# Mutations of a minibinder against an Exiguobacterium DUF4825 domain-containing protein

Target, the DUF4825 domain-containing protein: MKRFCLLLVLVISLAGCMNPEPDAFEYKGAKVGDNAAVVGIAGSLPLHECYRSVELQTKKRPYGLTVRYEDPGMERAEQEHLAIRNAAAYFTLIPNAEIVRFAFPNRTYAFSRPEMEAWFGTDFSNIRHEKELQQLMNQKLEKLDSKDSYFRRV

Starting minibinder: QNVYNFMYPSPEEMREFMQEYQREMREKAEANGGLSPEELERYERDMEALMEIYREMKEEEEREQQ

Predicted starting complex, target first:
């Protein structure tokens, strides 16, 4: 019993430490070519458990990035909501990113900065703190209905 | 791979968004006596991104029409 209880405590502690949420705003101001920052941001955001890889599109303008995920096993509407939240975070944190994509096995979501800023009614570079970003996301995404599609197949 | 674009109902709606974006920037420039170099660079980057996505939409439309 003492050995089992000790292992249980260690597992619980390791699980807590193995699932920290680093502050993505530590990376604010990183450039799209900074692979370590782009990967670190992905590890700080929703869907990080399904993270697979990143690809940077920096050889010519427009500059962009693609984050590839494994299947999260969630409903399409939830996946879309999280993709929108993650896009807003990347545009807030990486000022020279113009296109952000999130690739899942059967579907890729693409976002442009100008369309996102028009829809949210803000300049993402003006968001200085995680609380401000979260408040904006909660405000704008609270009214998203699973019946409303904000995505079209290209 | 199936790509889905945020706020992209159609190539025509994308073109209308680009025209509105251009109109807003022209009105801002007229009101302020021009755009700063930073504003102009940002406008150019944004338009490049929109044009890239529009081009992809038109290419997909052409493939589907065959």
């Amino acid at each position: 019993m003492k050995r089992f209880c000790l292992l249980l405590v260690l597992v619980i502690s390791l699980a807590g430490c193995m699932n920290p949420e680093p502050d993505a705003f530590e990376y604010k101001g990183a450039k799209v070519g900074d692979n370590a920052a782009v990967v670190g941001i992905a590890g700080s955001l929703p869907l990080h458990e399904c993270y697979r890889s990143v690809e940077l599109q920096t050889k010519k303008r427009p500059y962009g990035l693609t984050v590839r995920y494994e299947d999260p096993g969630m409903e399409r509407a939830e996946q879309e909501h999280l993709a929108i939240r993650n896009a807003a975070a990347y545009f807030t944190l990486i000022p020279n990113a113009e296109i952000v994509r999130f690739a899942f096995p059967n579907r890729t979501y693409a976002f442009s900065r100008p369309e996102m800023e028009a829809w949210f009614g803000t300049d993402f570079s003006n968001i200085r703190h995680e609380k401000e970003l979260q408040q904006l996301m909660n405000q704008k995404l609270e009214k998203l209905d699973s019946k409303d599609s904000y995505f079209r197949r290209v | 791979q199936n790509v889905y674009n945020f706020m992209y109902p159609s190539p025509e709606e994308m073109r209308e968004f680009m025209q509105e974006y251009q109109r807003e920037m022209r009105e801002k420039a007229e009101a302020n006596g021009g755009l700063s170099p930073e504003e102009l660079e940002r406008y150019e980057r944004d338009m490049e991104a929109l044009m890239e996505i529009y081009r992809e939409m038109k290419e997909e439309e052409e493939r589907e029409q065959q």

All structures and outcomes described here are computed predictions, not measurements.

## Arg42→Lys

The Arg42→Lys mutant scores above the starting design and becomes the template, the design that receives the next mutation. In binder helix 2, Arg42 forms salt bridges with target Glu117 and Asp123, whereas lysine pairs only with Glu117. The positive charge still complements this acidic patch, but the contacts do not explain the gain.

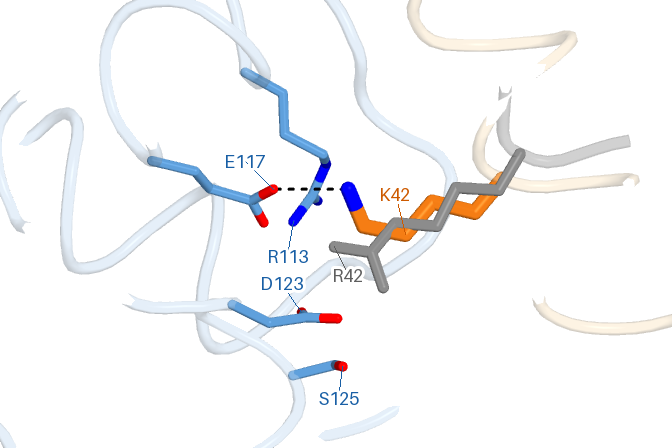
Arg42→Lys near target Glu117 and Asp123, with the old side chain gray, the new one orange and target residues blue. The close-ups each come from a single predicted structure, whose polar contacts are dashed; a bond that most other predictions lack is treated as absent in the text.

## Tyr4→Phe/Pro9→Asp

Tyr4→Phe/Pro9→Asp is superior to the template by the score, and both mutations are carried forward. Residue 4, in the binder's strand, keeps its backbone hydrogen bonds to target Thr108 and Ala110. Without its hydroxyl, it loses a hydrogen bond to target Arg107 and exchanges contact with Arg152 and Arg153 for Tyr109.

In the following loop, Pro9 rests against target Arg152, whereas Asp9 only grazes Arg153. Binder Met7 also gains contact with target Glu115. A negative charge may suit the nearby arginines, although this mutant cannot separate the two mutations.

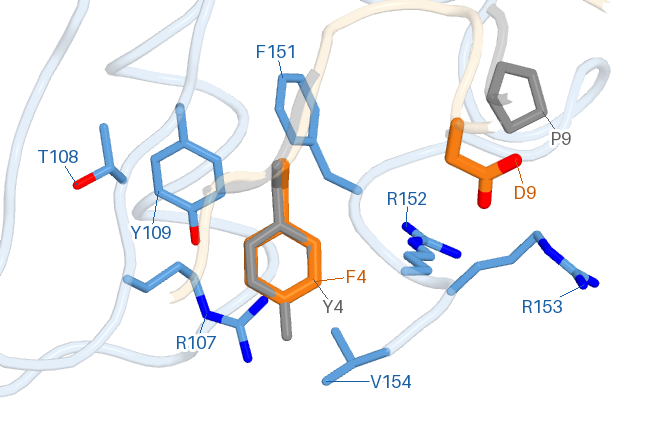
Tyr4→Phe/Pro9→Asp beside target Arg107, Tyr109, Phe151, Arg152 and Arg153.

## Phe4→Tyr/Met7→Phe

Combining Phe4→Tyr with Met7→Phe gives a mutant that scores below the template. Tyr4 leaves target Tyr109 and returns to Arg152 and Arg153. In the loop, Phe7 keeps the methionine's contacts with target Glu115 and Trp119 and adds Met116. A rigid ring may fit there less well than a flexible chain, but its effect is not isolated.

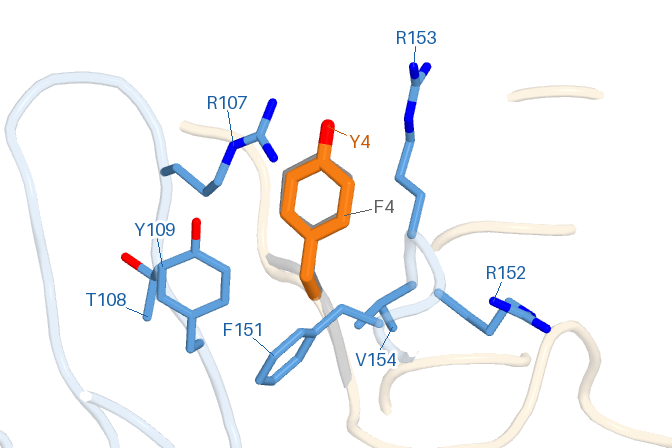
Phe4→Tyr with target Arg107, Tyr109, Arg152 and Arg153.

## Tyr8→His

Tyr8→His scores above the template and replaces it. Tyrosine at this loop position simply lies against target Glu115, while histidine keeps that contact and adds a hydrogen bond. The smaller ring probably places a donor where the carboxylate can accept it.

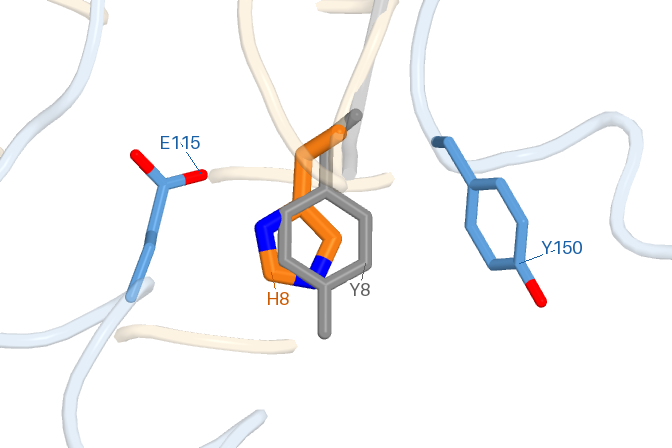
Tyr8→His with target Glu115 and Tyr150.

## Phe6→Leu

Phe6→Leu scores about level with the template and is not retained. Phe6, in the binder loop, nestles among target Ile84, Phe111, Met116, Trp119, Tyr150 and Phe151. Leucine keeps Ile84 and Phe111 and reaches Glu80 and Tyr109, but the loop loses backbone hydrogen bonds to target Ala110 and Tyr150. New contacts, including a hydrogen bond from binder Asn5 to target Glu115, may compensate.

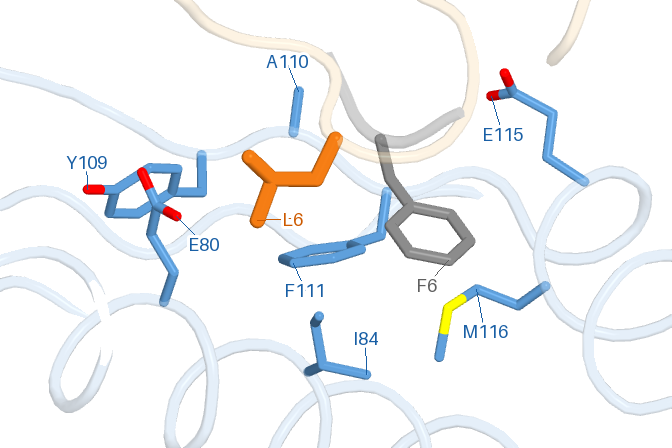
Phe6→Leu among target Glu80, Ile84, Tyr109, Phe111 and Met116.

## Glu44→Asp/Leu50→Phe

The Glu44→Asp/Leu50→Phe mutant is far inferior by the score. In helix 2, Glu44 only skims target Arg61, and aspartate makes no lasting contact. Leu50 lies against target Pro114 and Glu115, but phenylalanine keeps only Pro114, which binder Phe17 no longer touches. Crowding by the larger ring is plausible, although Asp44 may also contribute.

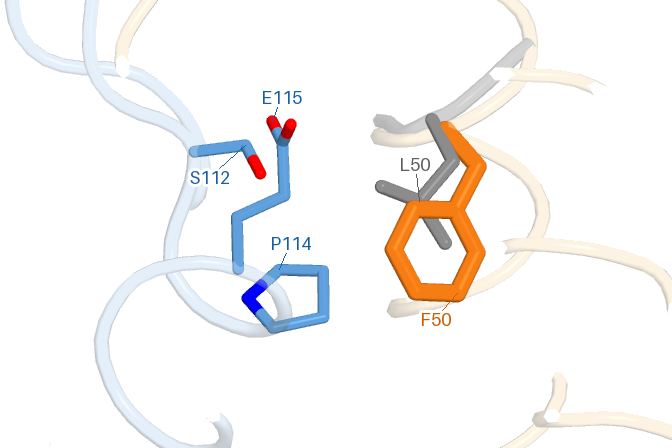
Leu50→Phe beside target Ser112, Pro114 and Glu115.

## Arg45→Trp

Arg45→Trp scores far below the template. Arginine in helix 2 forms a salt bridge with target Glu98. Tryptophan substitutes a hydrogen bond and spreads onto target Arg61, Pro62 and Pro114. The binder shifts, and its strand loses backbone pairing with target Thr108. The added surface apparently cannot offset the lost charge and displaced strand.

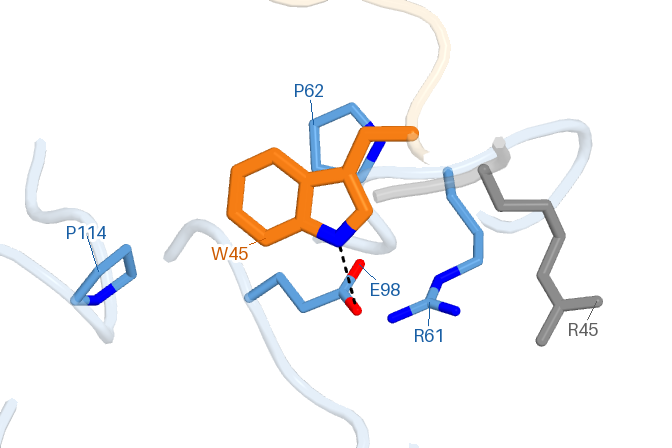
Arg45→Trp near target Arg61, Pro62, Glu98 and Pro114, with the old binder overlaid on the new pose.

## Asp9→Leu

With Asp9→Leu, the design is inferior to the template by the score. Asp9 makes only marginal contact with target Arg152, whereas Leu9 forms a backbone hydrogen bond to it, and the binder's strand gains bonds to the target's C-terminal residues. However, binder His8 loses target Glu115, and binder Phe4 loses target Tyr109. Aspartate may therefore matter mainly by favoring a particular loop arrangement.

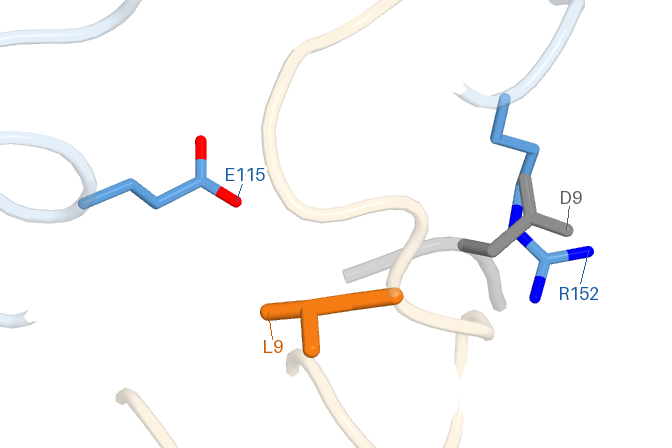
Asp9→Leu near target Glu115 and Arg152, with the old binder overlaid on the new pose.

## His8→Tyr/Asp9→Tyr

His8→Tyr/Asp9→Tyr scores far below the template. Tyr8 still touches target Glu115 but lacks the hydrogen bond, while Tyr9 leans on target Arg152 and bonds to it through the backbone. Farther away, the salt bridge between binder Glu56 and target Arg101 disappears. The result agrees with the separate comparisons favoring His8 and Asp9, though each mutation's share is unknown.

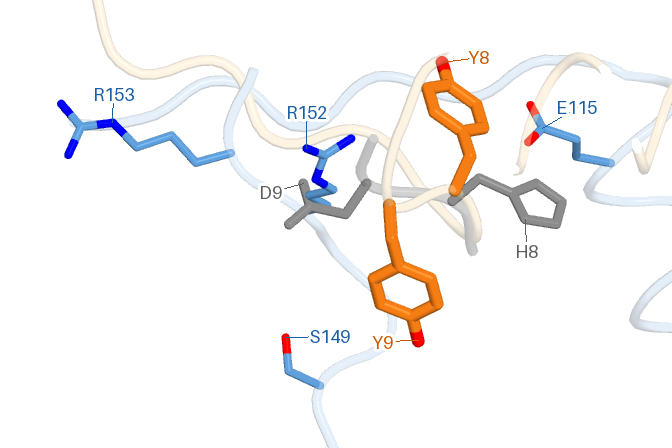
His8→Tyr/Asp9→Tyr with target Glu115, Ser149, Arg152 and Arg153.

## Phe17→Glu

By the score, Phe17→Glu is far inferior to the template. The phenylalanine projects from helix 1 to cover target Pro114, Glu115 and Ala118, whereas glutamate scarcely reaches Pro114 and Ala118. The likely cost is lost nonpolar packing, perhaps compounded by placing a negative charge near target Glu115.

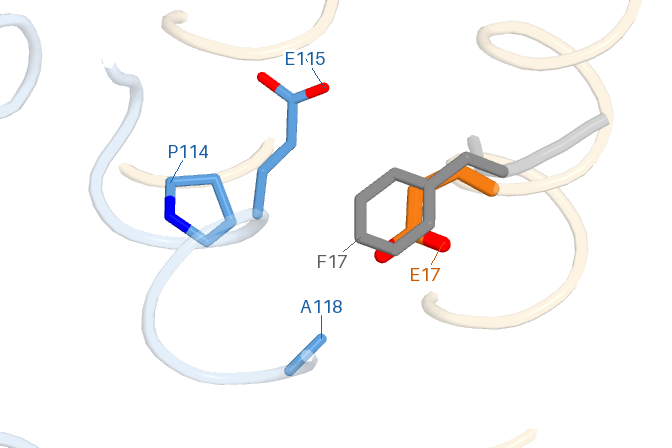
Phe17→Glu facing target Pro114, Glu115 and Ala118.

## Ala49→Phe/Ile53→His

The Ala49→Phe/Ile53→His mutant scores far below the template. In the template, both helix 2 residues contact target Ile99, and Ala49 also meets target Glu98. The mutant cannot be placed reliably on the target, so its contacts are unknown. A bulky ring in alanine's space or a polar ring replacing isoleucine could each disrupt this close fit.

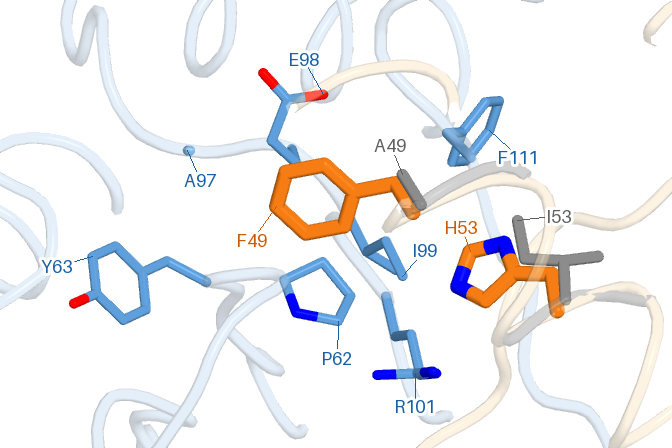
Ala49→Phe/Ile53→His overlaid on the template's pose, near target Pro62, Glu98 and Ile99.

## Phe6→Trp/Glu56→Arg

Phe6→Trp/Glu56→Arg is inferior by the score. Trp6 leaves the hydrophobic cluster that holds phenylalanine and lies against target Ile99 and Ala110. The binder's strand slips, with Val3 pairing to target Thr108 in place of Asn2 and Phe4. In helix 2, Arg56 turns a salt bridge with target Arg101 into a meeting of like charges. Either mutation could account for the decline.

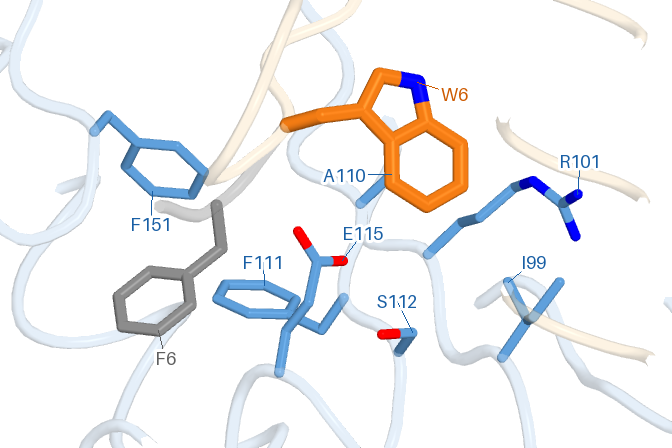
Phe6→Trp with target Ile99, Ala110, Phe111 and Phe151.

## Asp46→Tyr

Asp46→Tyr scores far below the template. Asp46, in helix 2, touches target Pro114 and sits close to the acidic Glu98 and Glu117. Although tyrosine removes the like charge, no dependable binding arrangement is predicted. The site may be too confined for a large ring.

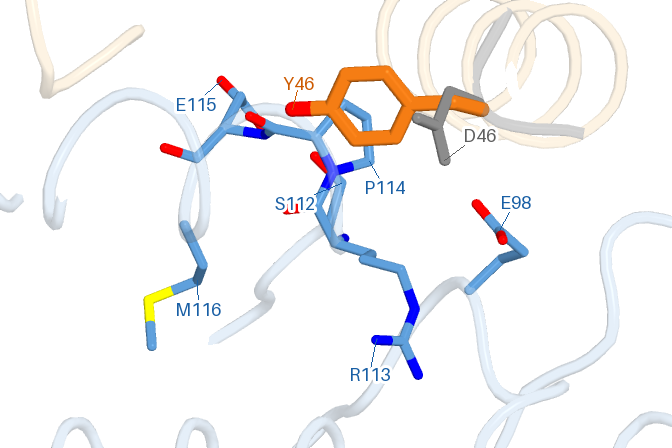
Asp46→Tyr overlaid on the template's pose, near target Glu98, Arg113 and Pro114.

## Phe4→Tyr

On its own, Phe4→Tyr leaves the score essentially unchanged, and the template keeps phenylalanine. Tyrosine preserves the backbone pairing and the contacts with target Arg107, Tyr109 and Phe151, adding a hydrogen bond to Arg107 and contact with Arg153. The hydroxyl thus seems dispensable. This points to positions 9 and 7 as the drivers in the earlier double mutants involving residue 4, although those lack His8.

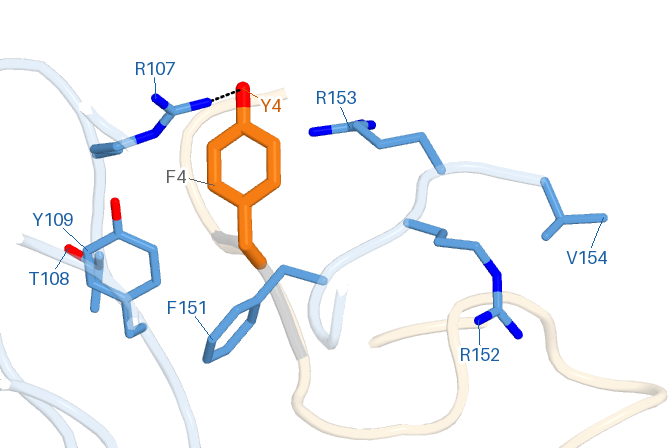
Phe4→Tyr beside target Arg107, Tyr109, Phe151 and Arg153.

## Phe4→Glu/Asp46→Met

The Phe4→Glu/Asp46→Met mutant is far inferior by the score. Glu4 has no stable partner, the binder moves, and backbone pairing with target Thr108 and Ala110 is lost. Met46 still touches target Pro114 and removes aspartate's like charge. The pattern suggests that the ring at position 4 anchors the strand, but methionine may share responsibility.

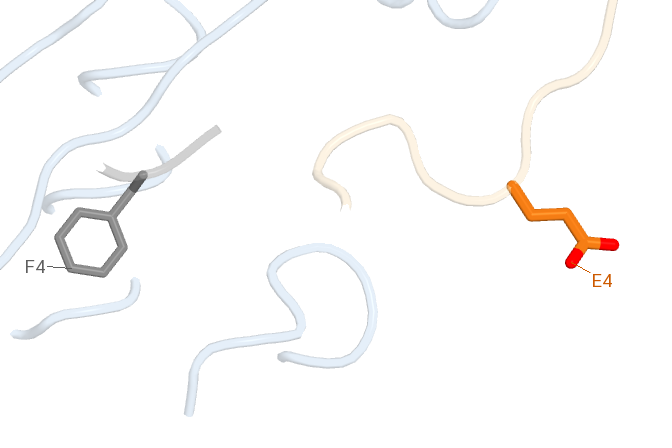
Phe4→Glu with the old binder overlaid on the new pose and no target residue near enough to be drawn.

## Asn2→Gln/Glu41→Lys

Asn2→Gln/Glu41→Lys scores on a par with the template and is not adopted. Residue 2 bonds to target Thr108 through its backbone, which glutamine preserves. In helix 2, Lys41 gives up the salt bridge to target Arg61, while binder Gln1 gains a hydrogen bond to the backbone of target Pro105. Either the bridge contributes little or its loss is offset.

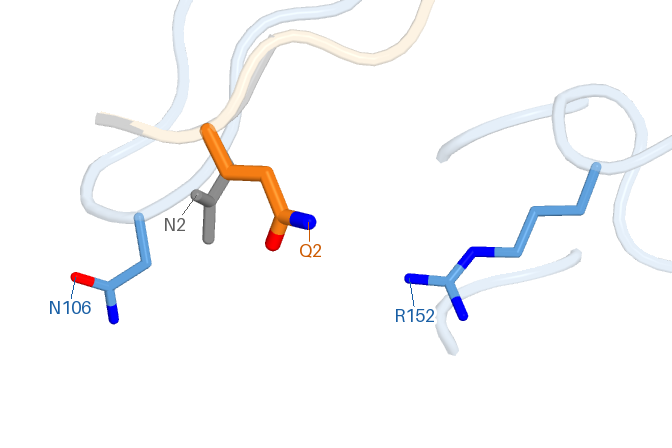
Asn2→Gln with target Asn106 and Arg152.

## Glu52→Gly

Glu52→Gly scores below the template. The glutamate side chain rests on target Pro62 and Ile99, and glycine maintains neither contact. Both the lost packing and glycine's tendency to destabilize a helix, here helix 2, are plausible causes.

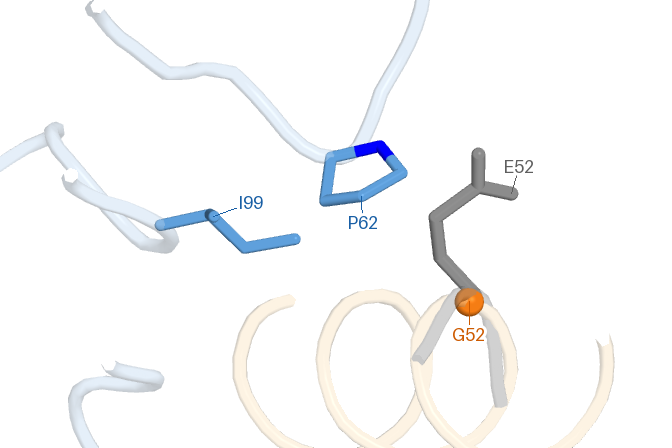
Glu52→Gly opposite target Pro62 and Ile99.

## Phe17→Ser

Phe17→Ser yields a design far inferior by the score. Serine forms a hydrogen bond with target Glu115 but loses the ring's packing across Pro114, Glu115 and Ala118. The binder repositions, with Phe4 moving from target Arg107 and Thr108 to Ile84, Trp119 and Leu141. Together with the glutamate mutant, this suggests that position 17 needs a large nonpolar surface.

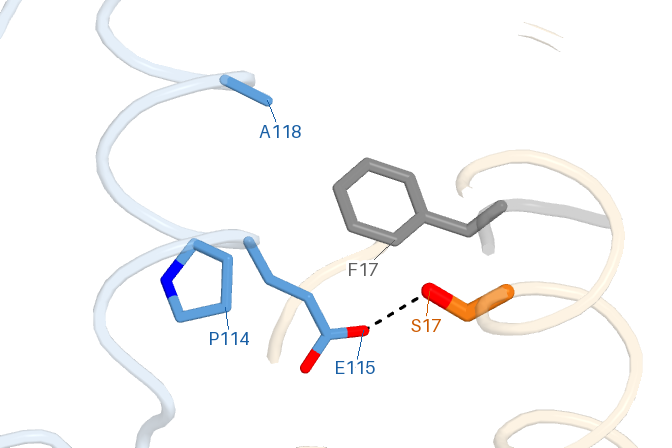
Phe17→Ser facing target Pro114, Glu115 and Ala118.

## Glu41→Trp

The score of Glu41→Trp is comparable to that of the template, which stays unchanged. Tryptophan makes no persistent target contact, so the salt bridge to target Arg61 is lost, again at no evident cost. The bridge from binder Arg45 to target Glu98 also disappears, suggesting that bulk and displacement, more than that bridge alone, explain the Arg45→Trp result.

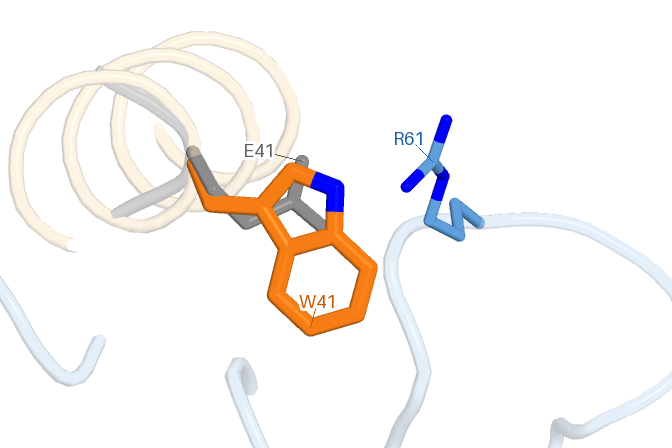
Glu41→Trp near target Arg61.

## Final design

The best design is Tyr4→Phe/Tyr8→His/Pro9→Asp/Arg42→Lys. It scores far above the starting design, and its interface is predicted with confidence.

Final sequence: QNVFNFMHDSPEEMREFMQEYQREMREKAEANGGLSPEELEKYERDMEALMEIYREMKEEEEREQQ

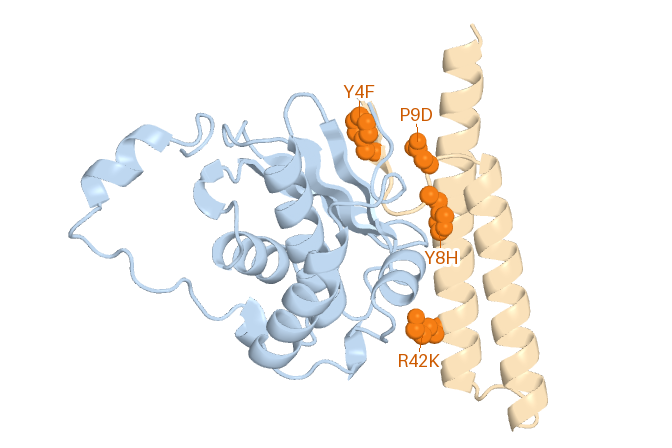
The final complex, with the target pale blue, the binder pale orange and side chains that differ from the start as orange spheres.

## What the predictions favor

The predictions favor a binder strand whose backbone pairs with target Thr108 and Ala110, with phenylalanine or tyrosine at position 4 lying against target Arg107, Tyr109 and Phe151. The adjoining loop supplies a hydrophobic residue at position 6, phenylalanine or leucine, for target Ile84 and Phe111, and probably does better with methionine than phenylalanine at position 7. Histidine is preferred at position 8, where it bonds to target Glu115, and aspartate at position 9 despite little direct contact.

On the binder helices, the favored arrangement places nonpolar Phe17 and Leu50 over target Pro114 and Glu115, with Ala49, Glu52 and Ile53 around target Ile99. Complementary charges border this core: binder Lys42, Arg45, Glu48 and Glu56 meet target Glu117, Glu98, Arg61 and Arg101, respectively. Binder position 41 tolerates very different side chains.

The predictions disfavor polar replacements for binder Phe17, glycine at position 52 and large rings at positions 45 and 46. Double mutants suggest the same caution for rings at positions 49 and 50 and for glutamate at position 4. Extra contacts generally fail to pay when they come at the expense of the strand pairing or the hydrogen bond between binder His8 and target Glu115.